Refining an antibody Fv against an RXLR effector WY-domain protein

The target is annotated as an RXLR phytopathogen effector WY-domain protein from Alphaproteobacteria. All structures and binding effects described here are computed estimates that have not been tested at the bench.

Target sequence: MSRARLLTLAARYVWWNPPEKVLSDQLDKLTVNVMEMGTWEDAGALLAEIGRDRFLAVLKAPPAGAISSKSLAFWHYRLGLPGDPPKASKRVFQ

Starting design: VH: EVQLVESGGGLVKPGGSLKLSCAASGFTFSDYIMSWVRQSPEKRLEWVATILEDGNLKYYPDSVKGRFTISRDNAKNTLYLQMSSLRSDDTAIYYCTRLLKGEPPLAYWGQGTILTVSS VL: DIVVTQSPKFMSTSAGDRVSITCKARQDIDDGLNWYQQKPGQSPKLLIYRASNRFTGVPDRFTGSGSGTDFTLTISSVQSEDVADYFCQQSDDLPLTFGAGTKLELK

Heavy and light chain residues carry the prefixes H: and L:, and target residues carry none. Numbering is sequential along each chain and follows no antibody scheme.

The starting design sits over the target loop from W15 to P18. H:I33, H:W47, H:T50, H:L52, H:Y59, H:L99, L:L94 and L:L96 surround W15, while H:P104 lies along W16, N17 and P18. Salt bridges join H:D54 to R12, L:D30 and L:D31 to K21, and L:D93 to K29. This is the first lead, and each new design is built on the current lead and compared with it.

1. The first design changes L to W at position H:52, Y to M at position H:59 and D to W at position L:30. The calculation strongly disfavors it. In the lead, H:L52 touches R12 and W15, H:Y59 hydrogen-bonds to the R12 backbone, and L:D30 pairs with K21. The altered antibody cannot be placed reliably on the target, so its contacts offer no explanation.

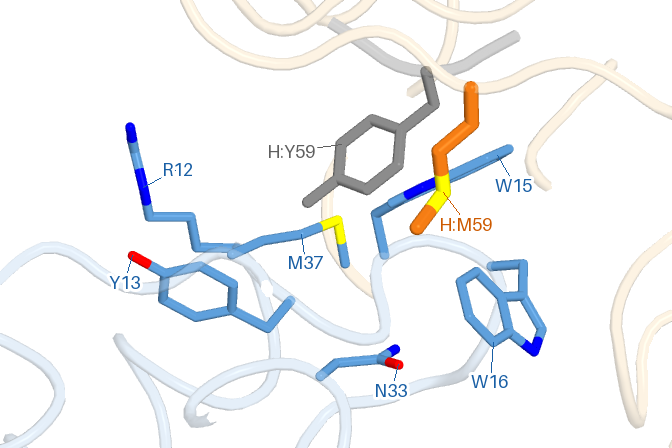
Y to M at position H:59 near R12, Y13, W15 and M37, with the old side chain gray, the new one orange and target residues blue. These views use one predicted model apiece and draw its polar contacts as dashes; the discussion ignores those that don't recur across predictions.

2. Changing L to I at position H:52 and Y to W at position H:59 is favored by the calculation. H:I52 keeps R12 but lets go of W15. H:W59 gives up the tyrosine's hydrogen bond and spreads across Y13, W15, W16 and M37, while H:D62 gains a salt bridge to R91. The larger ring plausibly suits this aromatic patch, although neither change is tested alone. Both pass into the current lead.

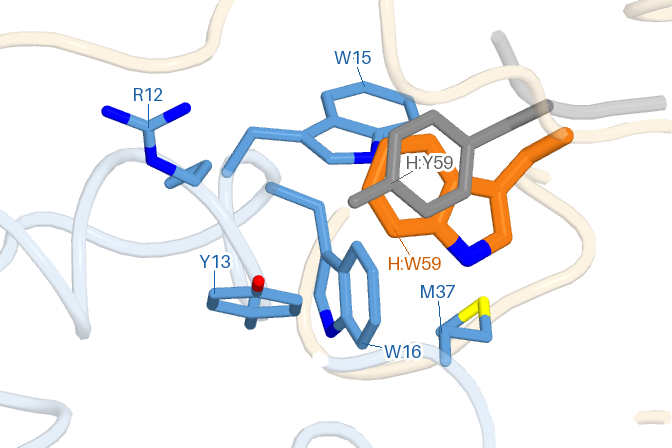
Y to W at position H:59, with R12, Y13, W15, W16 and M37.

3. The calculation disfavors T to D at position H:50 combined with D to T at position L:92. H:D50 still touches W15 but puts a charge against its ring. L:T92 keeps the main-chain hydrogen bonds to W16, N17 and Q26 but loses the aspartate's salt bridge to K21, which now has the positive L:R50 nearby. Either change could be costly.

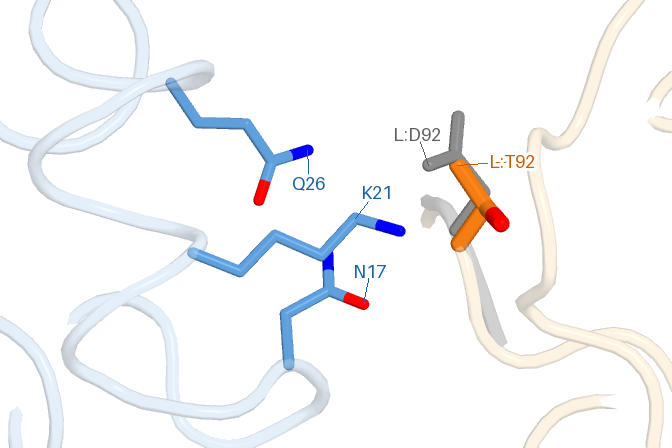
D to T at position L:92, with N17, K21 and Q26.

4. S to T at position L:91 makes no clear difference to the calculation. The serine only grazes W16 and N17, whereas threonine hydrogen-bonds to the W16 backbone. That bond brings no evident gain, and serine stays.

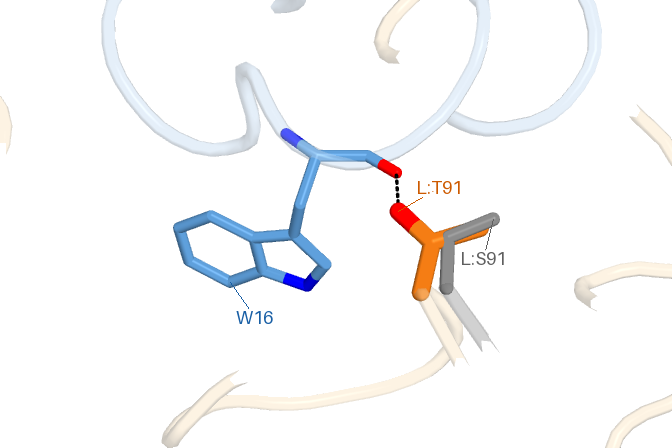
S to T at position L:91, beside W16.

5. With P to R at position H:104 and R to L at position L:50, the result is about even. H:R104 keeps the proline's contacts with W16 and N17 and trades P18 for A11 and W15. L:L50 rests against P18 as the arginine does. These exposed positions may be tolerant, or the effects may cancel. Neither change is kept.

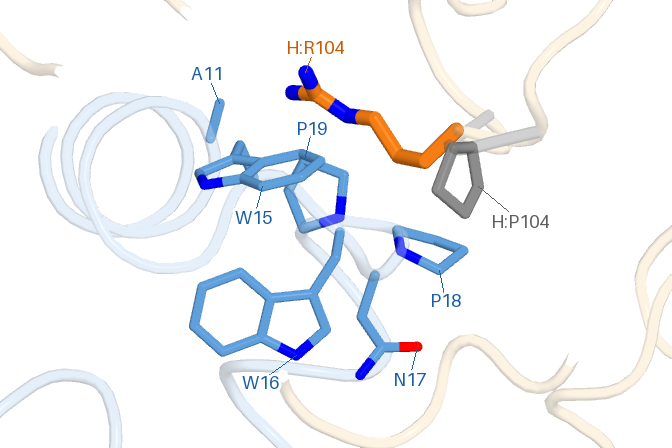
P to R at position H:104, with A11 and the stretch from W15 to P19.

6. W to H at position H:59, together with R to K at position L:50, is heavily disfavored. Histidine hydrogen-bonds to W15 and still meets M37, but no longer covers Y13 or W16. L:K50 only brushes P18. The new hydrogen bond apparently cannot make up for the reduced packing at these positions.

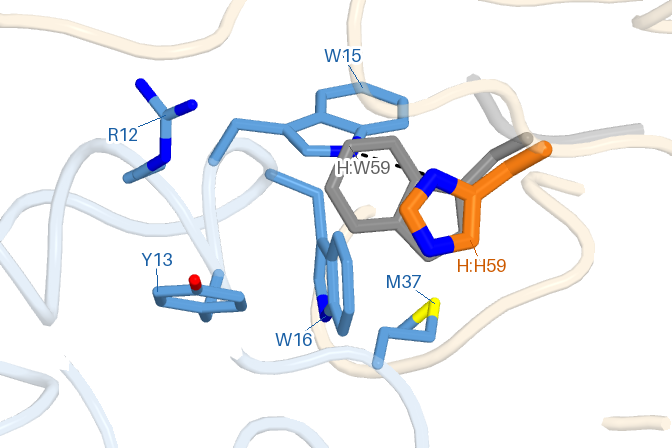
W to H at position H:59, with R12, Y13, W15, W16 and M37.

7. The calculation is indifferent to P to M at position H:104 paired with D to Y at position L:30. Methionine shifts from N17 and P18 toward W15, keeping W16. L:D30 and L:D31 both lose their salt bridges to K21, but the change also removes a negative charge near D25. That relief may offset the loss. The current lead is unchanged.

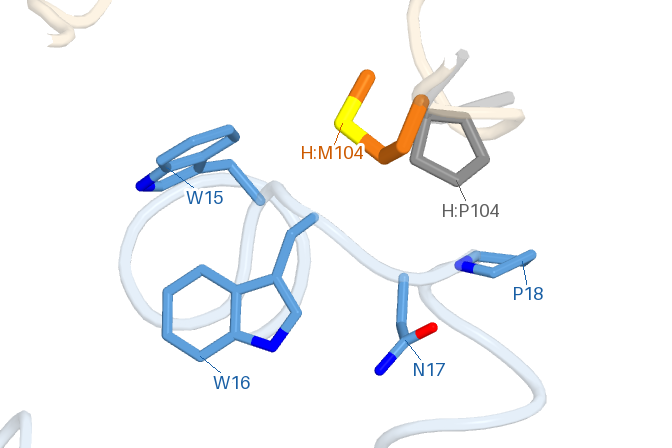
P to M at position H:104, with W15, W16, N17 and P18.

8. This design changes N to Y at position H:56, L to M at position H:99 and D to E at position L:93, and the calculation favors it. Where asparagine makes no lasting contact, H:Y56 hydrogen-bonds to the M37 backbone and leans on T39. H:M99 stays against W15, and H:P105 joins it there. L:E93 loses the K29 salt bridge, and H:D62 loses its bridge to R91. The tyrosine's added reach is a plausible source of the gain, but it is not isolated. All three changes enter the current lead.

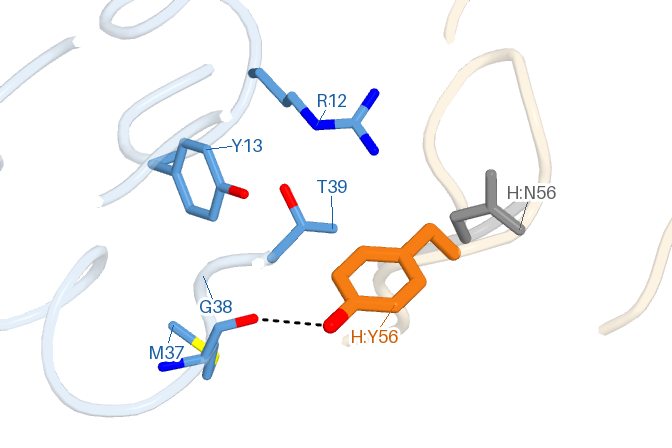
N to Y at position H:56, with R12, Y13, M37, G38 and T39.

9. Combining I to L at position H:33, D to E at position L:30 and L to F at position L:94 is strongly disfavored. H:L33 keeps W15, and L:E30 remains near both K21 and D25. L:F94 holds W16 but loses W15, and the hydrogen bonds from H:Y56 to M37 and L:D92 to W16 disappear. The bulkier ring may unsettle the fit, despite a restored salt bridge to K29.

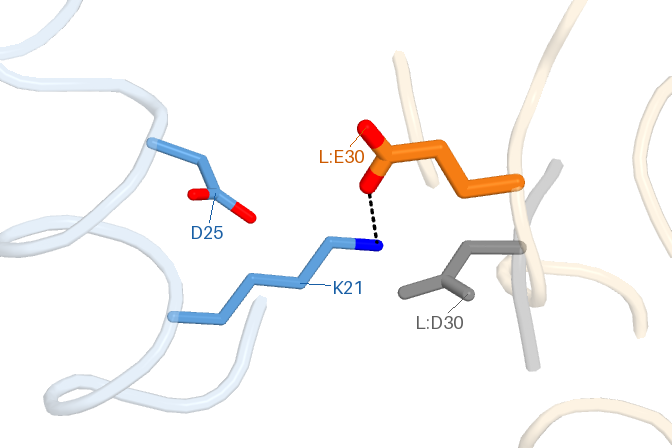
D to E at position L:30, with K21 and D25.

10. E to Y at position H:103 is favored by the calculation. The glutamate has no consistent partner, whereas tyrosine lies along W16, N17 and P18. H:P105 also gains W16, and L:S91 hydrogen-bonds to the W16 backbone, though H:L57 loses R12. This lone change earns the credit, probably because a flat ring covers the uncharged loop well. The design becomes the current lead.

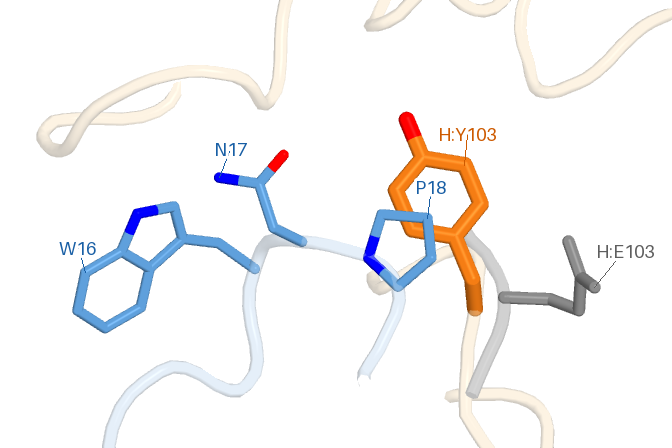
E to Y at position H:103, with W16, N17 and P18.

11. S to T at position L:91, now on the updated lead, again comes out neutral. Both residues hydrogen-bond to the W16 backbone, so threonine adds nothing new, and L:D92 loses its own bond to W16. Serine is retained.

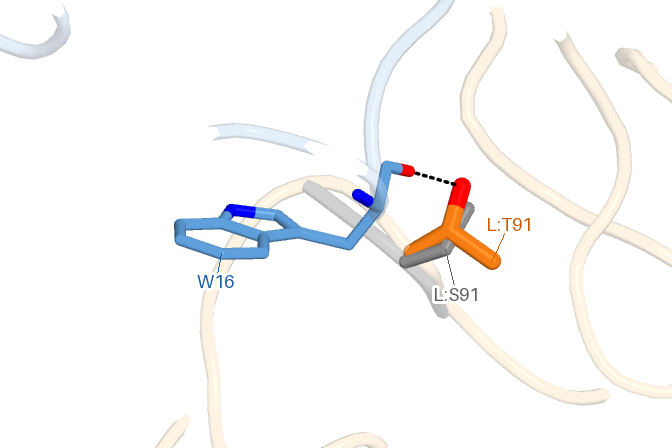
S to T at position L:91, next to W16.

12. The calculation strongly disfavors a design with Y to S at position H:56, S to G at position L:91 and L to Y at position L:96. H:S56 no longer reaches M37 or T39, and glycine lacks the hydroxyl that bonds to W16. L:Y96 touches both W15 and W16, but H:W47 loses W15, and H:Y103 loses W16 and N17. Lost reach and crowding may both contribute.

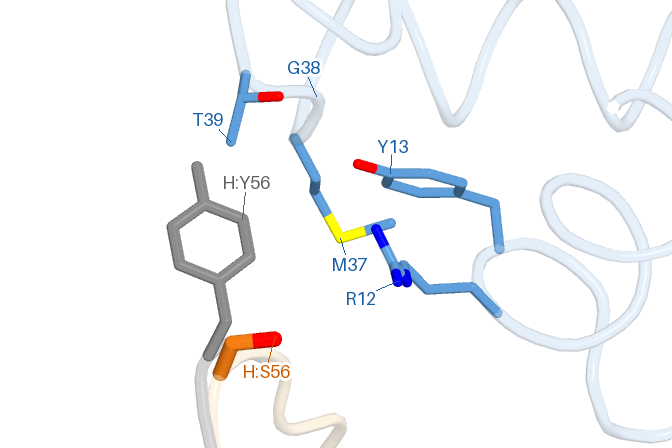
Y to S at position H:56, with R12, Y13, M37, G38 and T39.

13. G to A at position H:102 with L to P at position L:94 is disfavored. Alanine makes firmer contact with P19 than glycine does, but L:P94 keeps only W16. As with phenylalanine at L:94, the W15 contact disappears, suggesting that leucine's shape helps it span both rings.

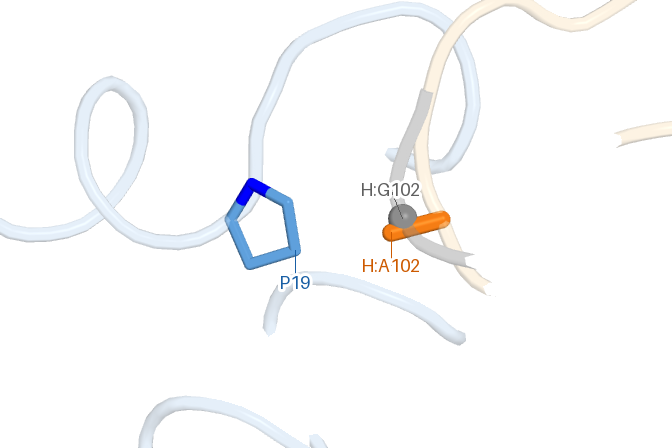
G to A at position H:102, beside P19.

14. On its own, S to R at position L:91 is disfavored by the calculation. Arginine exchanges the bond to W16 for a hydrogen bond to N17 and contact with P18. H:P104 takes up W16, N17 and P18, while H:Y103 loses W16 and N17, and H:P105 loses W15. The long side chain seems to disturb how CDR-H3 sits.

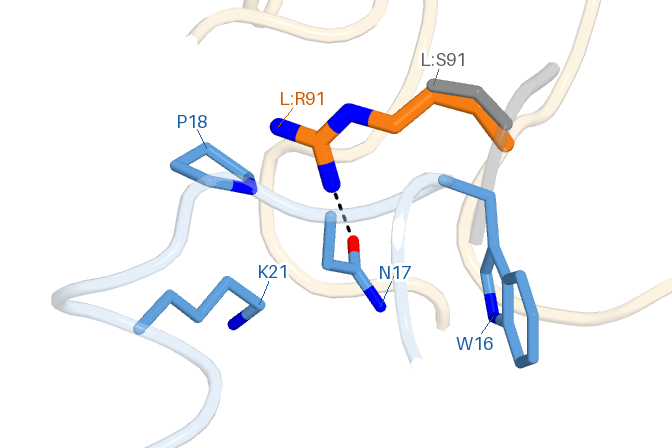
S to R at position L:91, with W16, N17, P18 and K21.

15. G to I at position H:102, P to F at position H:105 and L to Q at position L:96 are together heavily disfavored. H:I102 only skims P18 and P19, H:F105 gives up the proline's hold on W15 and W16, and H:Y103 leaves the target loop. Replacing glycine and proline may reshape CDR-H3, while L:Q96 also sets a polar group against W15.

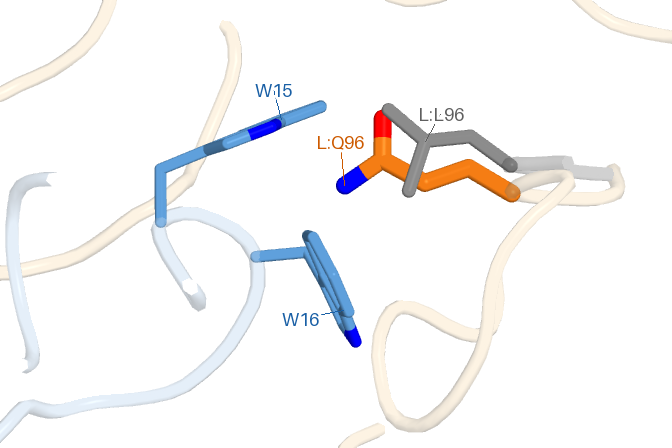
L to Q at position L:96, with W15 and W16.

16. The calculation disfavors T to Q at position H:50. Glutamine still touches W15, but H:W59 and H:P105 both lose W16. Taken with the earlier aspartate design, this suggests that a compact, uncharged side chain fits best here.

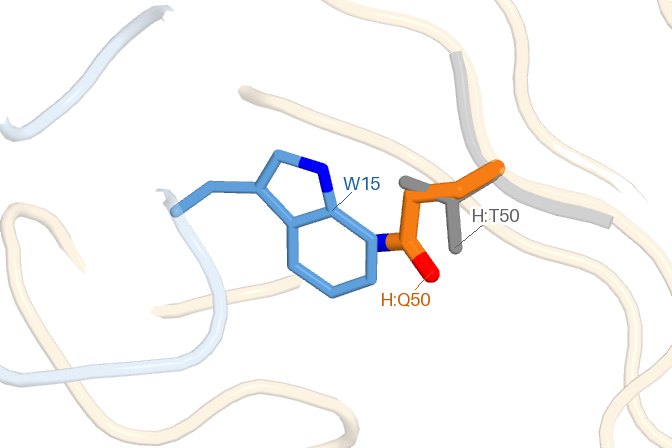
T to Q at position H:50, beside W15.

17. Changing P to I at position H:105, D to S at position L:92 and L to F at position L:94 is strongly disfavored. H:I105 loses both tryptophans, L:S92 keeps its main-chain bond to N17 but loses W16 and K21, and L:F94 again misses W15. The antibody shifts on the target, with H:I33 leaving W15 and H:Y103 leaving W16 and N17. The cost cannot be assigned to any one change.

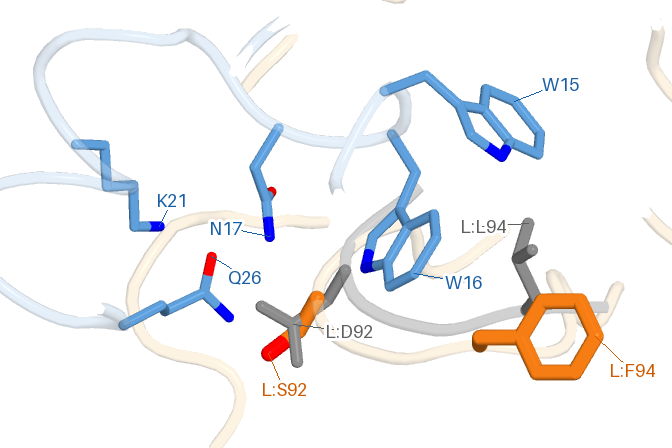
D to S at position L:92 and L to F at position L:94, with W15, W16, N17, K21 and Q26.

Design 10 is the best overall, carrying H:I52, H:Y56, H:W59, H:M99, H:Y103 and L:E93. The calculation strongly favors it over the start and predicts its interface with confidence.

Final design: VH: EVQLVESGGGLVKPGGSLKLSCAASGFTFSDYIMSWVRQSPEKRLEWVATIIEDGYLKWYPDSVKGRFTISRDNAKNTLYLQMSSLRSDDTAIYYCTRMLKGYPPLAYWGQGTILTVSS VL: DIVVTQSPKFMSTSAGDRVSITCKARQDIDDGLNWYQQKPGQSPKLLIYRASNRFTGVPDRFTGSGSGTDFTLTISSVQSEDVADYFCQQSDELPLTFGAGTKLELK

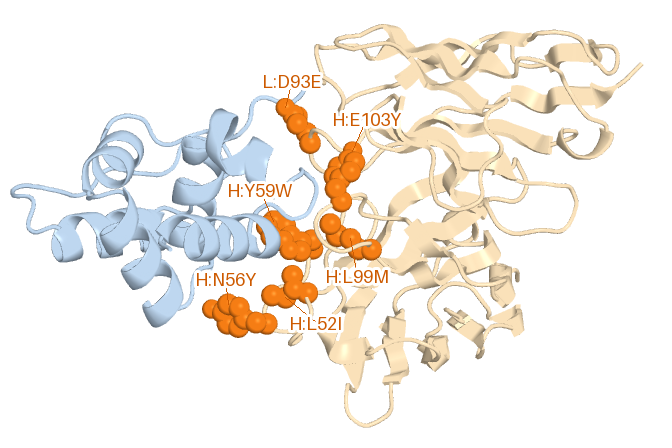
The whole final complex, with the target pale blue, the binder pale orange and side chains that differ from the start as orange spheres.

For this target, the predictions favor a close, largely nonpolar enclosure for W15 and W16. H:I33, H:W47, H:M99, L:L94 and L:L96 line it, along with a compact threonine at H:50 and proline at H:105. Aromatic residues extend the interface: tryptophan at H:59 over the target's tryptophans and M37, tyrosine at H:56 toward M37 and T39, and tyrosine at H:103 along W16 to P18. The tyrosine at H:103 has the clearest individual support. L:91 suits a small hydroxyl side chain, and the favored design keeps acidic partners for R12 at H:54 and for K21 at L:30, L:31 and L:92.

The predictions argue against a longer polar residue at H:50 or arginine at L:91. With less certainty, because the changes come in groups, they also discourage charge against W15, a smaller residue at H:59, and replacing L:L94, H:G102 or H:P105. An added contact is unlikely to help if it pulls neighboring residues off the target's tryptophan loop.